A tryptophan on one of the target's helices marks this binding site, alongside hydrophobic strand residues and loops rich in polar groups. The target is an AraC effector-binding domain-containing protein from Bacillota, and the sequence shown may be just one domain of it.

Target sequence: MIIEEFKGIDIAYMRRIGKYGPENKQLMEDFKAYLKQNNLFKNDTTILGIAMDNPIQTPAEKQRYDVGIIISDGEKQFDLPTRKIANGHYAIFEVTHTTEGVSRFWKNIQNLTINLPIDNTRPIIERYSFSKVSLHLCEFCIPLR

The starting design is a minibinder of 63 residues: NDEEDEMSDEEYEKFMAELRKIALKILKSGKQSKENAEFIAWGIMAALSFFSFSFFSDIKKKQ

Backbone model:
């Protein structure tokens, strides 16, 4: 686990509004297809998955899920909306990108975070970099106060 | 079939059911504040919303 400061991060993204669940699989497939069709996948590509709304407190029909690619400031090659990721510190957990690895992470999350100043007002971010995913790894970025 | 890198619908449903059980256990555990339990459940339910274990599969080797 490492501490990383997110600062000045912009994404170009696609959004689905609706109950979190398997329908968001199509969102990711559409985003992947968009990047491939436009030759936007590169060795430095990083994709973020962000559930913008707490599903316990948010009606299913208002839940927003974003899939985005990190872009340079002012980048115009994407025909997609853009937004900033809130600045701040994150605890970065590197996880084996398998069902077993992800399940193990969530089973142990309470112990893994026991001494961390969690900011429970910002979403956990799923991060997929080309280099890490090529090693069968993904990252969970837990926001800190 | 031809989509060897894709998780089957059955594998996906098993995975989502497992995560759902983990979220329920955390919400019922009483080991932490209600706010933190709900925060963790939010993260797990976000994982339930996201799937792609073949995300960069078309980019095989670096060279």
């Amino acid at each position: 686990m490492i501490i990383e400061e997110f600062k000045g991060i912009d994404i170009a993204y696609m959004r689905r509004i609706g109950k979190y669940g398997p329908e968001n699989k199509q969102l990711m497939e559409d985003f992947k297809a968009y990047l491939k069709q436009n030759n936007l996948f590169k060795n430095d590509t990083t994709i973020l998955g962000i559930a913008m709304d707490n599903p316990i407190q948010t009606p299913a029909e208002k839940q927003r899920y974003d899939v985005g690619i990190i872009i340079s400031d002012g980048e115009k090659q994407f025909d997609l909306p853009t937004r900033k990721i809130a600045n701040g510190h994150y605890a970065i957990f590197e996880v084996t990108h398998t069902t077993e690895g992800v399940s193990r992470f969530w089973k142990n999350i309470q112990n893994l975070t026991i001494n961390l100043p969690i900011d429970n007002t910002r979403p956990i971010i799923e991060r997929y970099s080309f280099s890490k995913v090529s090693l069968h790894l993904c990252e969970f970025c837990i926001p800190l106060r | 079939n031809d989509e060897e890198d894709e998780m089957s619908d059955e594998e996906y449903e098993k995975f989502m059911a497992e995560l759902r059980k983990i979220a329920l256990k955390i919400l019922k555990s009483g080991k932490q504040s209600k706010e933190n339990a709900e925060f963790i459940a939010w993260g797990i339910m976000a994982a339930l919303s996201f799937f792609s274990f073949s995300f960069f599969s078309d980019i095989k080797k670096k060279q």

Every structure and binding outcome here comes from computation, not experiment. Each mutant is made from, and compared with, the best design so far, called the parent. Mutated positions always belong to the binder.

The first mutant combines F to Y at position 15, G to A at position 43 and I to K at position 44. It ranks far lower. In the parent, F15 rests against target T99 and V102, I44 meets target W106, and G43 grazes target W106 and I124. The mutant has no reliable pose, so the cause is uncertain, but a charge in place of I44 or extra bulk at 43 could disrupt this largely nonpolar fit.

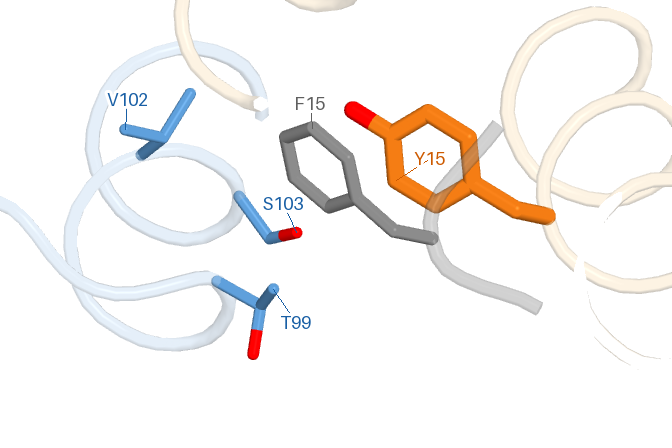
F to Y at position 15, overlaid on the parent's pose near target T99, V102 and S103, with the old side chain gray, the new one orange and target residues blue. Here and below, any dashes link polar atoms that lie close in one sampled model; some don't hold up in repeat predictions, and the text doesn't count them.

Next come F to D at position 15, F to M at position 39 and F to I at position 56. Computed binding drops sharply. D15 hardly reaches target T99 and loses V102, M39 gives up target I142 and P143, and the binder's I56 keeps only target Y128 and V133 from a broad patch. Each aromatic ring covered more surface than its replacement, so all may share in the loss.

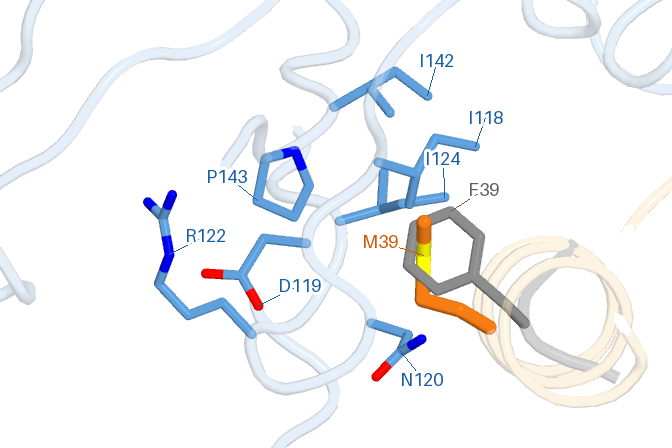
F to M at position 39, with target I118, N120, I124, I142 and P143.

Changing K to R at position 31, F to L at position 50 and F to M at position 51 leaves the ranking about the same. R31 gains a hydrogen bond to target N111 and L50 meets target Y65, while M51 loses the contact with target K25. These loop gains and losses may cancel, and the parent stays.

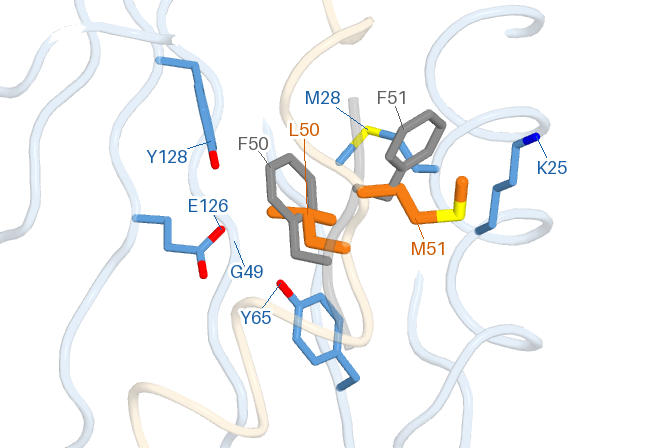
F to M at position 51 and F to L at position 50, near target K25, M28, Y65 and Y128.

With E to Q at position 6 and K to I at position 62, predicted affinity hardly moves. Q6 removes a negative charge near target E29, and I62 finds the target's F41 and F130 rings. Both look sensible chemically, but binder F51 loses target K25, and neither mutation is kept.

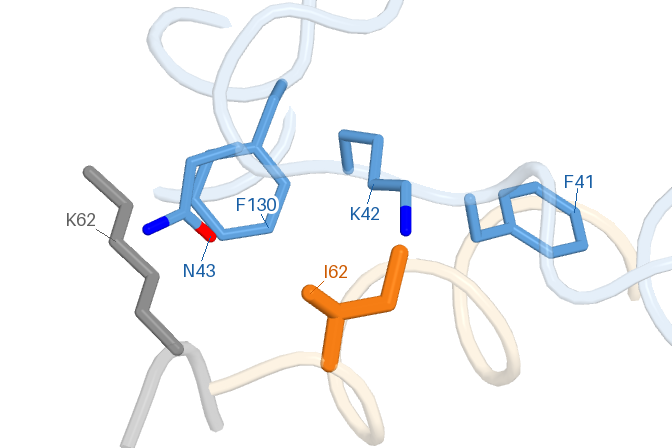
K to I at position 62 beside target F41 and F130, with the parent overlaid on the mutant's pose.

The set of I to Q at position 22, A to F at position 46 and F to L at position 50 is strongly disfavored by the calculation. No dependable pose emerges. The parent's I22 lies against target S103, W106 and K107, while A46 sits close to target A51, Y65 and E126. A polar group at 22 or crowding at 46 is a likelier cause than L50, which was tolerated earlier.

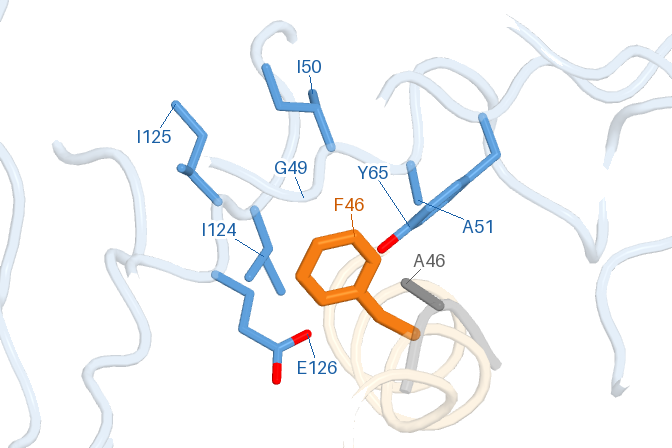
A to F at position 46, among target A51, Y65, I124 and E126.

Another mutant carries E to Y at position 4, D to Y at position 5 and N to D at position 36. It is predicted to improve binding and becomes the parent. Where E4 had no stable partner, Y4 leans on target V133 and hydrogen bonds to its backbone. Position 5 still makes no lasting contact, and D36 retains the hydrogen bond to target N120. Y4 is the visible gain, although this comparison cannot separate the three mutations.

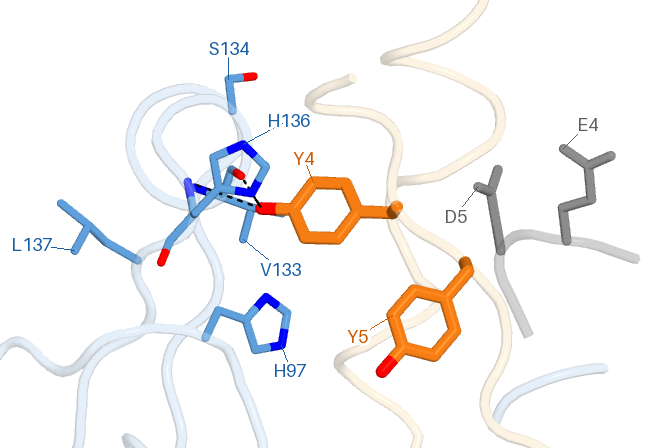
E to Y at position 4 and D to Y at position 5, with target H97, V133 and H136 and the parent overlaid on the mutant's pose.

On this parent, I to V at position 26 and K to I at position 31 make little difference to computed binding. Both positions touch target Q110 before and after, suggesting some latitude in side chain there. Elsewhere, binder Q32 gains a hydrogen bond to target T113 and binder I40 loses target W106. The parent is retained.

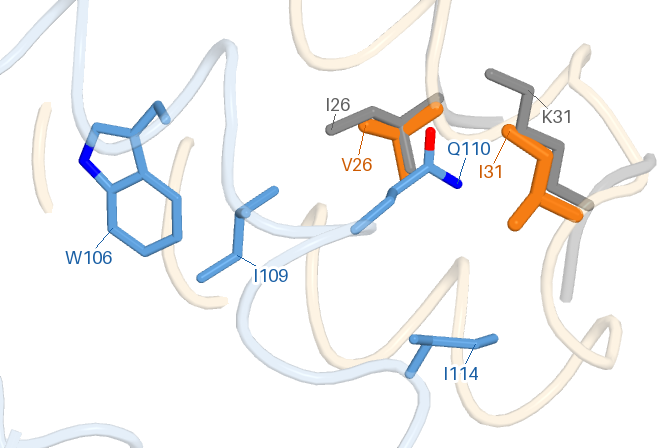
I to V at position 26 and K to I at position 31, near target W106, I109, Q110 and I114.

Combining F to H at position 39, W to Q at position 42 and A to S at position 47 gives a mutant that ranks about level with the parent. H39 loses target I118 and I142 but hydrogen bonds to the target backbone at R122. Q42 keeps the bond to the target's A51 backbone while giving up the one to D53 and the contacts from T121 to P123. S47 adds hydrogen bonds to target W106 and E126. New polar contacts may offset lost ring surface, but the set is not carried forward.

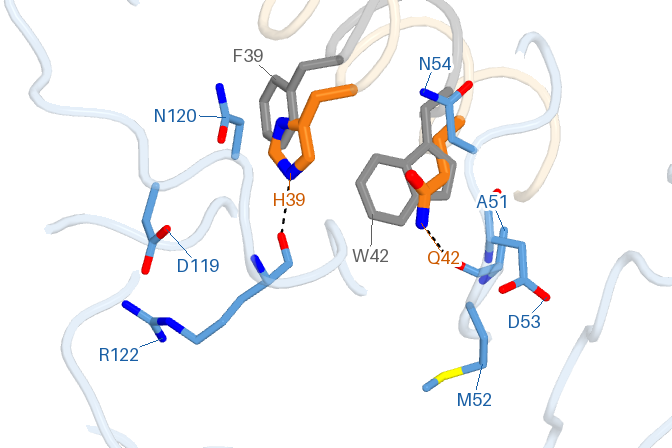
W to Q at position 42 and F to H at position 39, with target A51, D53, N54, N120 and R122.

After E to D at position 38 and I to G at position 40, predicted affinity decreases steeply. In the parent, E38 touches target I56, and I40 sits against target W106 and I109. The mutant cannot be placed with confidence. Glycine removes the hydrophobic side chain, and both replacements are poorer helix formers, so the binder's second helix may suffer.

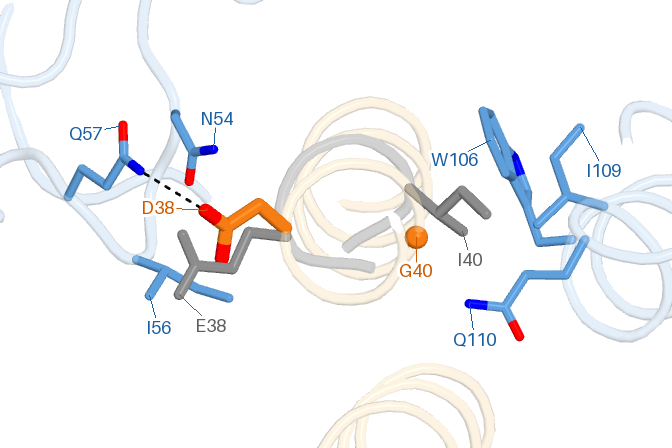
E to D at position 38 and I to G at position 40, with target I56, Q57, W106 and I109.

Pairing S to P at position 29 with I to V at position 40 is predicted to impair binding severely. V40 still reaches target W106 and I109. P29, however, loses the serine's hydrogen bond to target Q110, and binder I26 and K31 also let go of that residue. Proline may distort the first helix, though a looser fit from the smaller valine cannot be excluded.

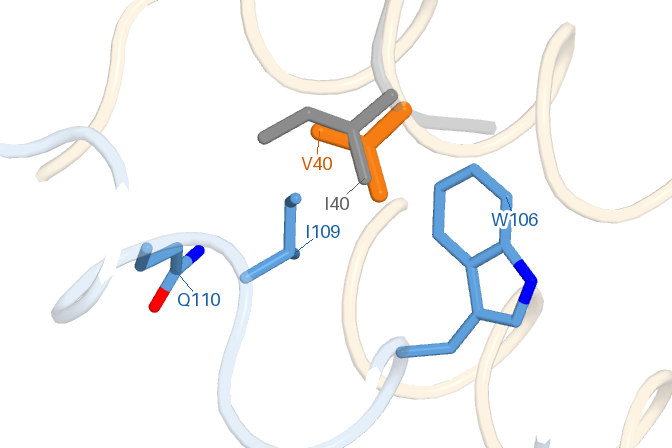
I to V at position 40, beside target W106, I109 and Q110.

The mutant with M to Y at position 16 and W to R at position 42 ranks lower. Y16 trades contact with target P22 for a faint brush with G21. R42 stays against target D53, N54 and P55, but loses the backbone hydrogen bonds to A51 and D53 and the contacts from T121 to P123. The tolerated glutamine was neutral and kept the A51 bond, so charge or hydrogen bond geometry may matter more here than the ring itself. Neither replacement is tested alone.

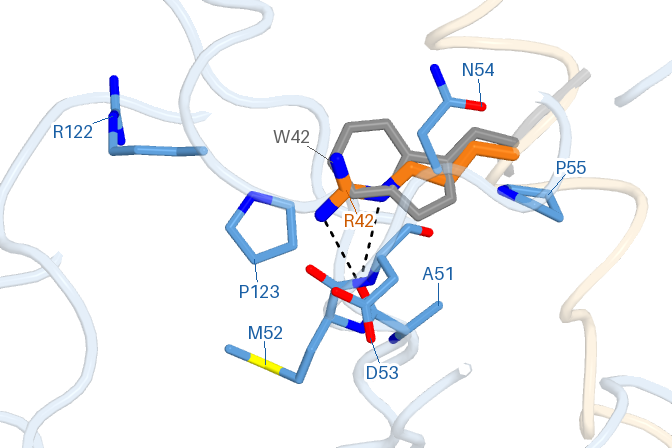
W to R at position 42, with target A51, D53, P55, R122 and P123.

Next are I to T at position 22, I to P at position 44 and S to Y at position 52. Computed binding goes down a long way. T22 loses target S103, and Y52 exchanges hydrogen bonds with target H97 and Y128 for contact with M28. P44 still touches target W106, but proline lacks the backbone NH that a helix needs. Distortion of the second helix would fit the accompanying loss of contacts by binder D36, F39 and I40.

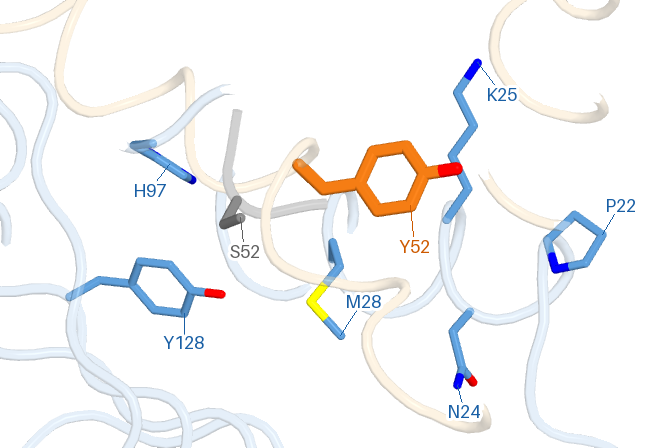
S to Y at position 52, near target K25, M28, H97 and Y128.

Together, F to H at position 39, S to A at position 49 and K to L at position 60 are neither favored nor disfavored by the calculation. H39 loses target I142 but hydrogen bonds to the target backbone at D119 and R122, again suggesting that a polar ring can serve here. A49 swaps bonds to target G21 and N24 for a backbone bond to E126. L60 swaps a bond to target H136 for contact with F130 and S134. The parent stands.

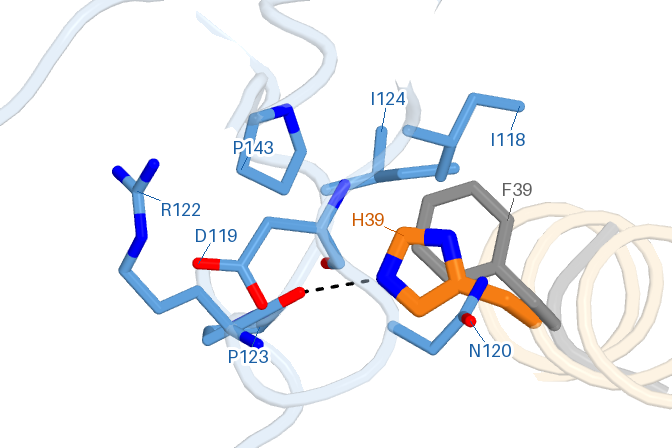
F to H at position 39, among target I118, D119, N120, R122 and I124.

Introducing Q to D at position 32, F to M at position 55 and I to T at position 59 leaves predicted affinity about where it was. D32 preserves the hydrogen bond to target Q110, and M55 still offers a nonpolar chain to target F41 and I47. T59 loses target F41 and F130, perhaps balanced by binder F51 settling against target H97, T98 and T99. None is adopted.

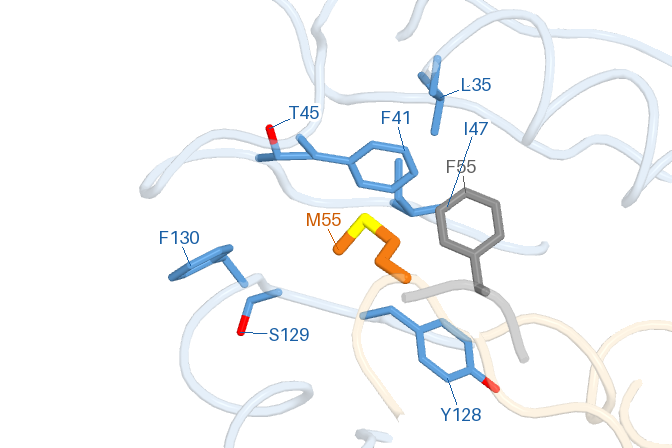
F to M at position 55, with target L35, F41, T45 and I47.

With A to S at position 47 and I to L at position 59, the ranking is essentially unchanged, and so is the parent. S47 meets target W106 more closely than alanine did, though without its earlier hydrogen bonds. L59 keeps target F41 and loses F130. As threonine was also tolerated, the exact shape at 59 appears to matter little.

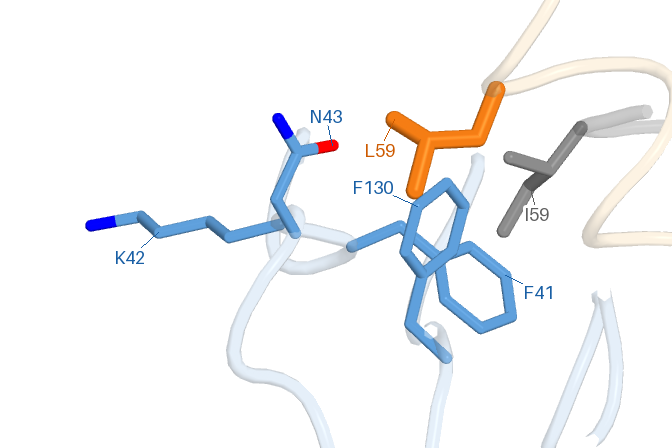
I to L at position 59, beside target F41 and F130.

The next mutant has M to Y at position 45, S to N at position 49 and F to I at position 55. Computed binding holds steady, and the mutations are set aside. Y45 extends the contact with target P55 to I56, while N49 loses the serine's hydrogen bonds. I55 retains target K32, F41 and I47 but not F31 or L35. Position 55 seems to accept several hydrophobic shapes.

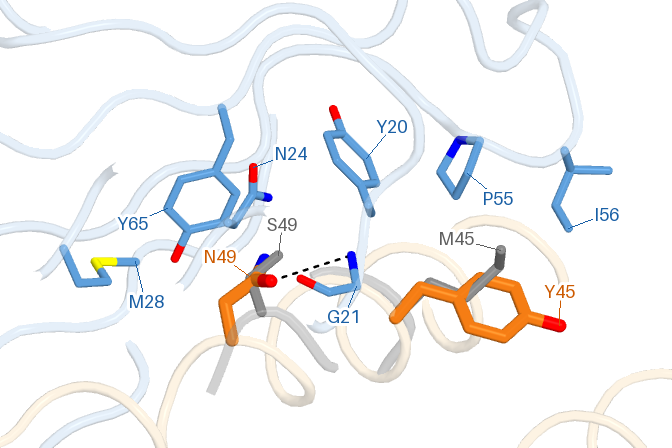
S to N at position 49 and M to Y at position 45, with target G21, N24, P55, I56 and Y65.

Changing Y to Q at position 4, L to N at position 48 and K to L at position 60 produces a near tie with the parent, which remains in place. Q4 loses target V133. N48 gains target Y65 and a backbone hydrogen bond to E126, and L60 again meets target F130 and S134. Either these gains compensate, or Y4 contributes less than its contacts suggest.

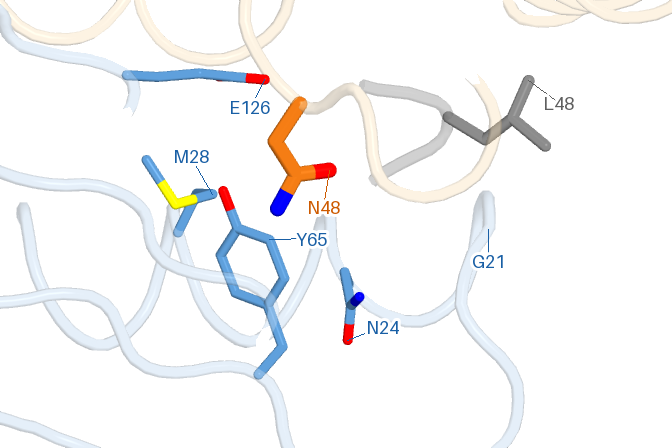
L to N at position 48 near target G21, Y65 and E126, with the parent overlaid on the mutant's pose.

The pair D to H at position 2 and Y to L at position 4 has no clear effect on predicted affinity and is not kept. Position 2 has no stable partner in either form. L4 leaves target V133 for H97, T98 and T99. The binder's N-terminal loop can apparently settle in different places, so tyrosine does not look essential.

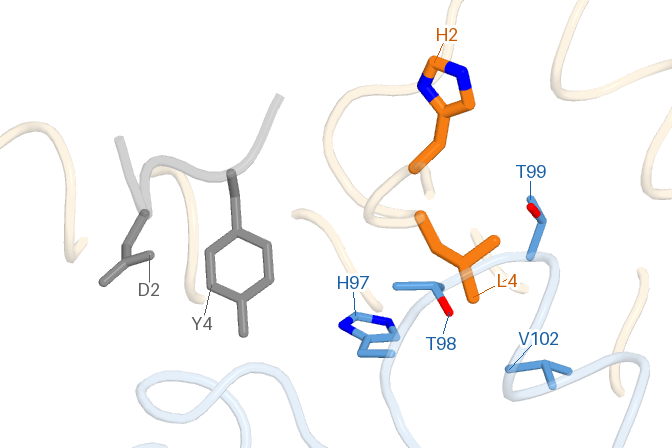
Y to L at position 4 and D to H at position 2, with target H97, T98 and T99 and the parent overlaid on the mutant's pose.

The combination of M to E at position 16 and S to D at position 52 is favored by the calculation and becomes the parent. E16 loses the contact with target P22. D52 leaves target H97 and Y128 for a backbone hydrogen bond to K32, despite the nearby like charge of target E29. These local changes do not readily explain the gain. A wider adjustment may contribute, since binder L19, A41 and A47 now meet target S103, I56 and W106, respectively.

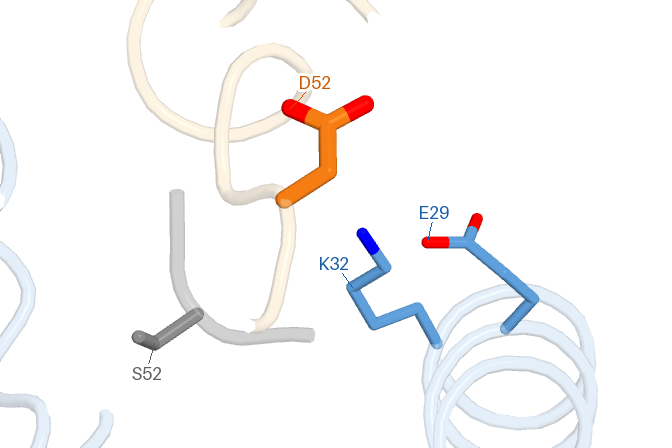
S to D at position 52 near target E29 and K32, with the previous parent overlaid on the mutant's pose.

This mutant is the best design overall, ranking far higher than the start with a confidently predicted interface. It carries E to Y at position 4, D to Y at position 5, M to E at position 16, N to D at position 36 and S to D at position 52.

Final sequence: NDEYYEMSDEEYEKFEAELRKIALKILKSGKQSKEDAEFIAWGIMAALSFFDFSFFSDIKKKQ

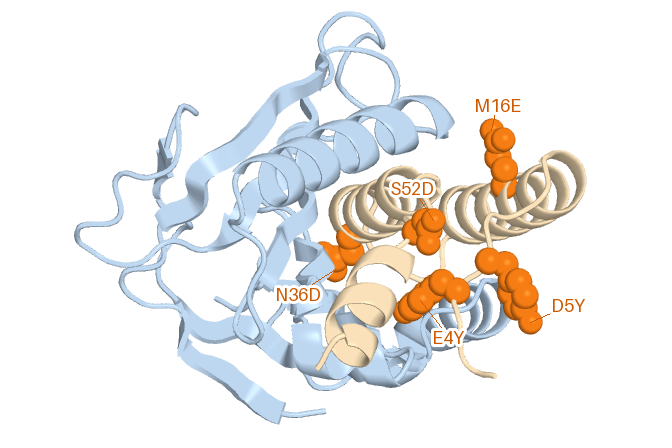
The whole final complex, with the target pale blue, the binder pale orange and side chains that differ from the start as orange spheres.

Against this target, the predictions favor intact helices that present hydrophobic side chains around target W106. Binder I22, I40 and I44 fill that role, with F15 covering target T99 and V102 nearby. Every mutant altering one of these positions ranks far lower, although always in company with other mutations.

Along the binder's second helix, the predictions favor a ring at position 39, phenylalanine or histidine, against target I124 and P143. At 42 they favor a neutral hydrogen bond donor, tryptophan or glutamine, that can reach the target's A51 backbone. In the third helix, a hydrophobic residue at 55 and phenylalanine at 56 suit the patch around target F41 and I47, while 59 is more forgiving. The two favored sets, Y4 with Y5 and D36, and E16 with D52, are best treated as sets, since no member has a demonstrated benefit alone.

The changes to avoid, as far as these grouped predictions show, are proline or a new glycine within the helices, polar or charged replacements at 15, 22 and 44, arginine at 42, and added bulk at the closely placed G43 and A46. Several loop positions accept more variety, but an extra contact there is seldom enough to raise predicted affinity.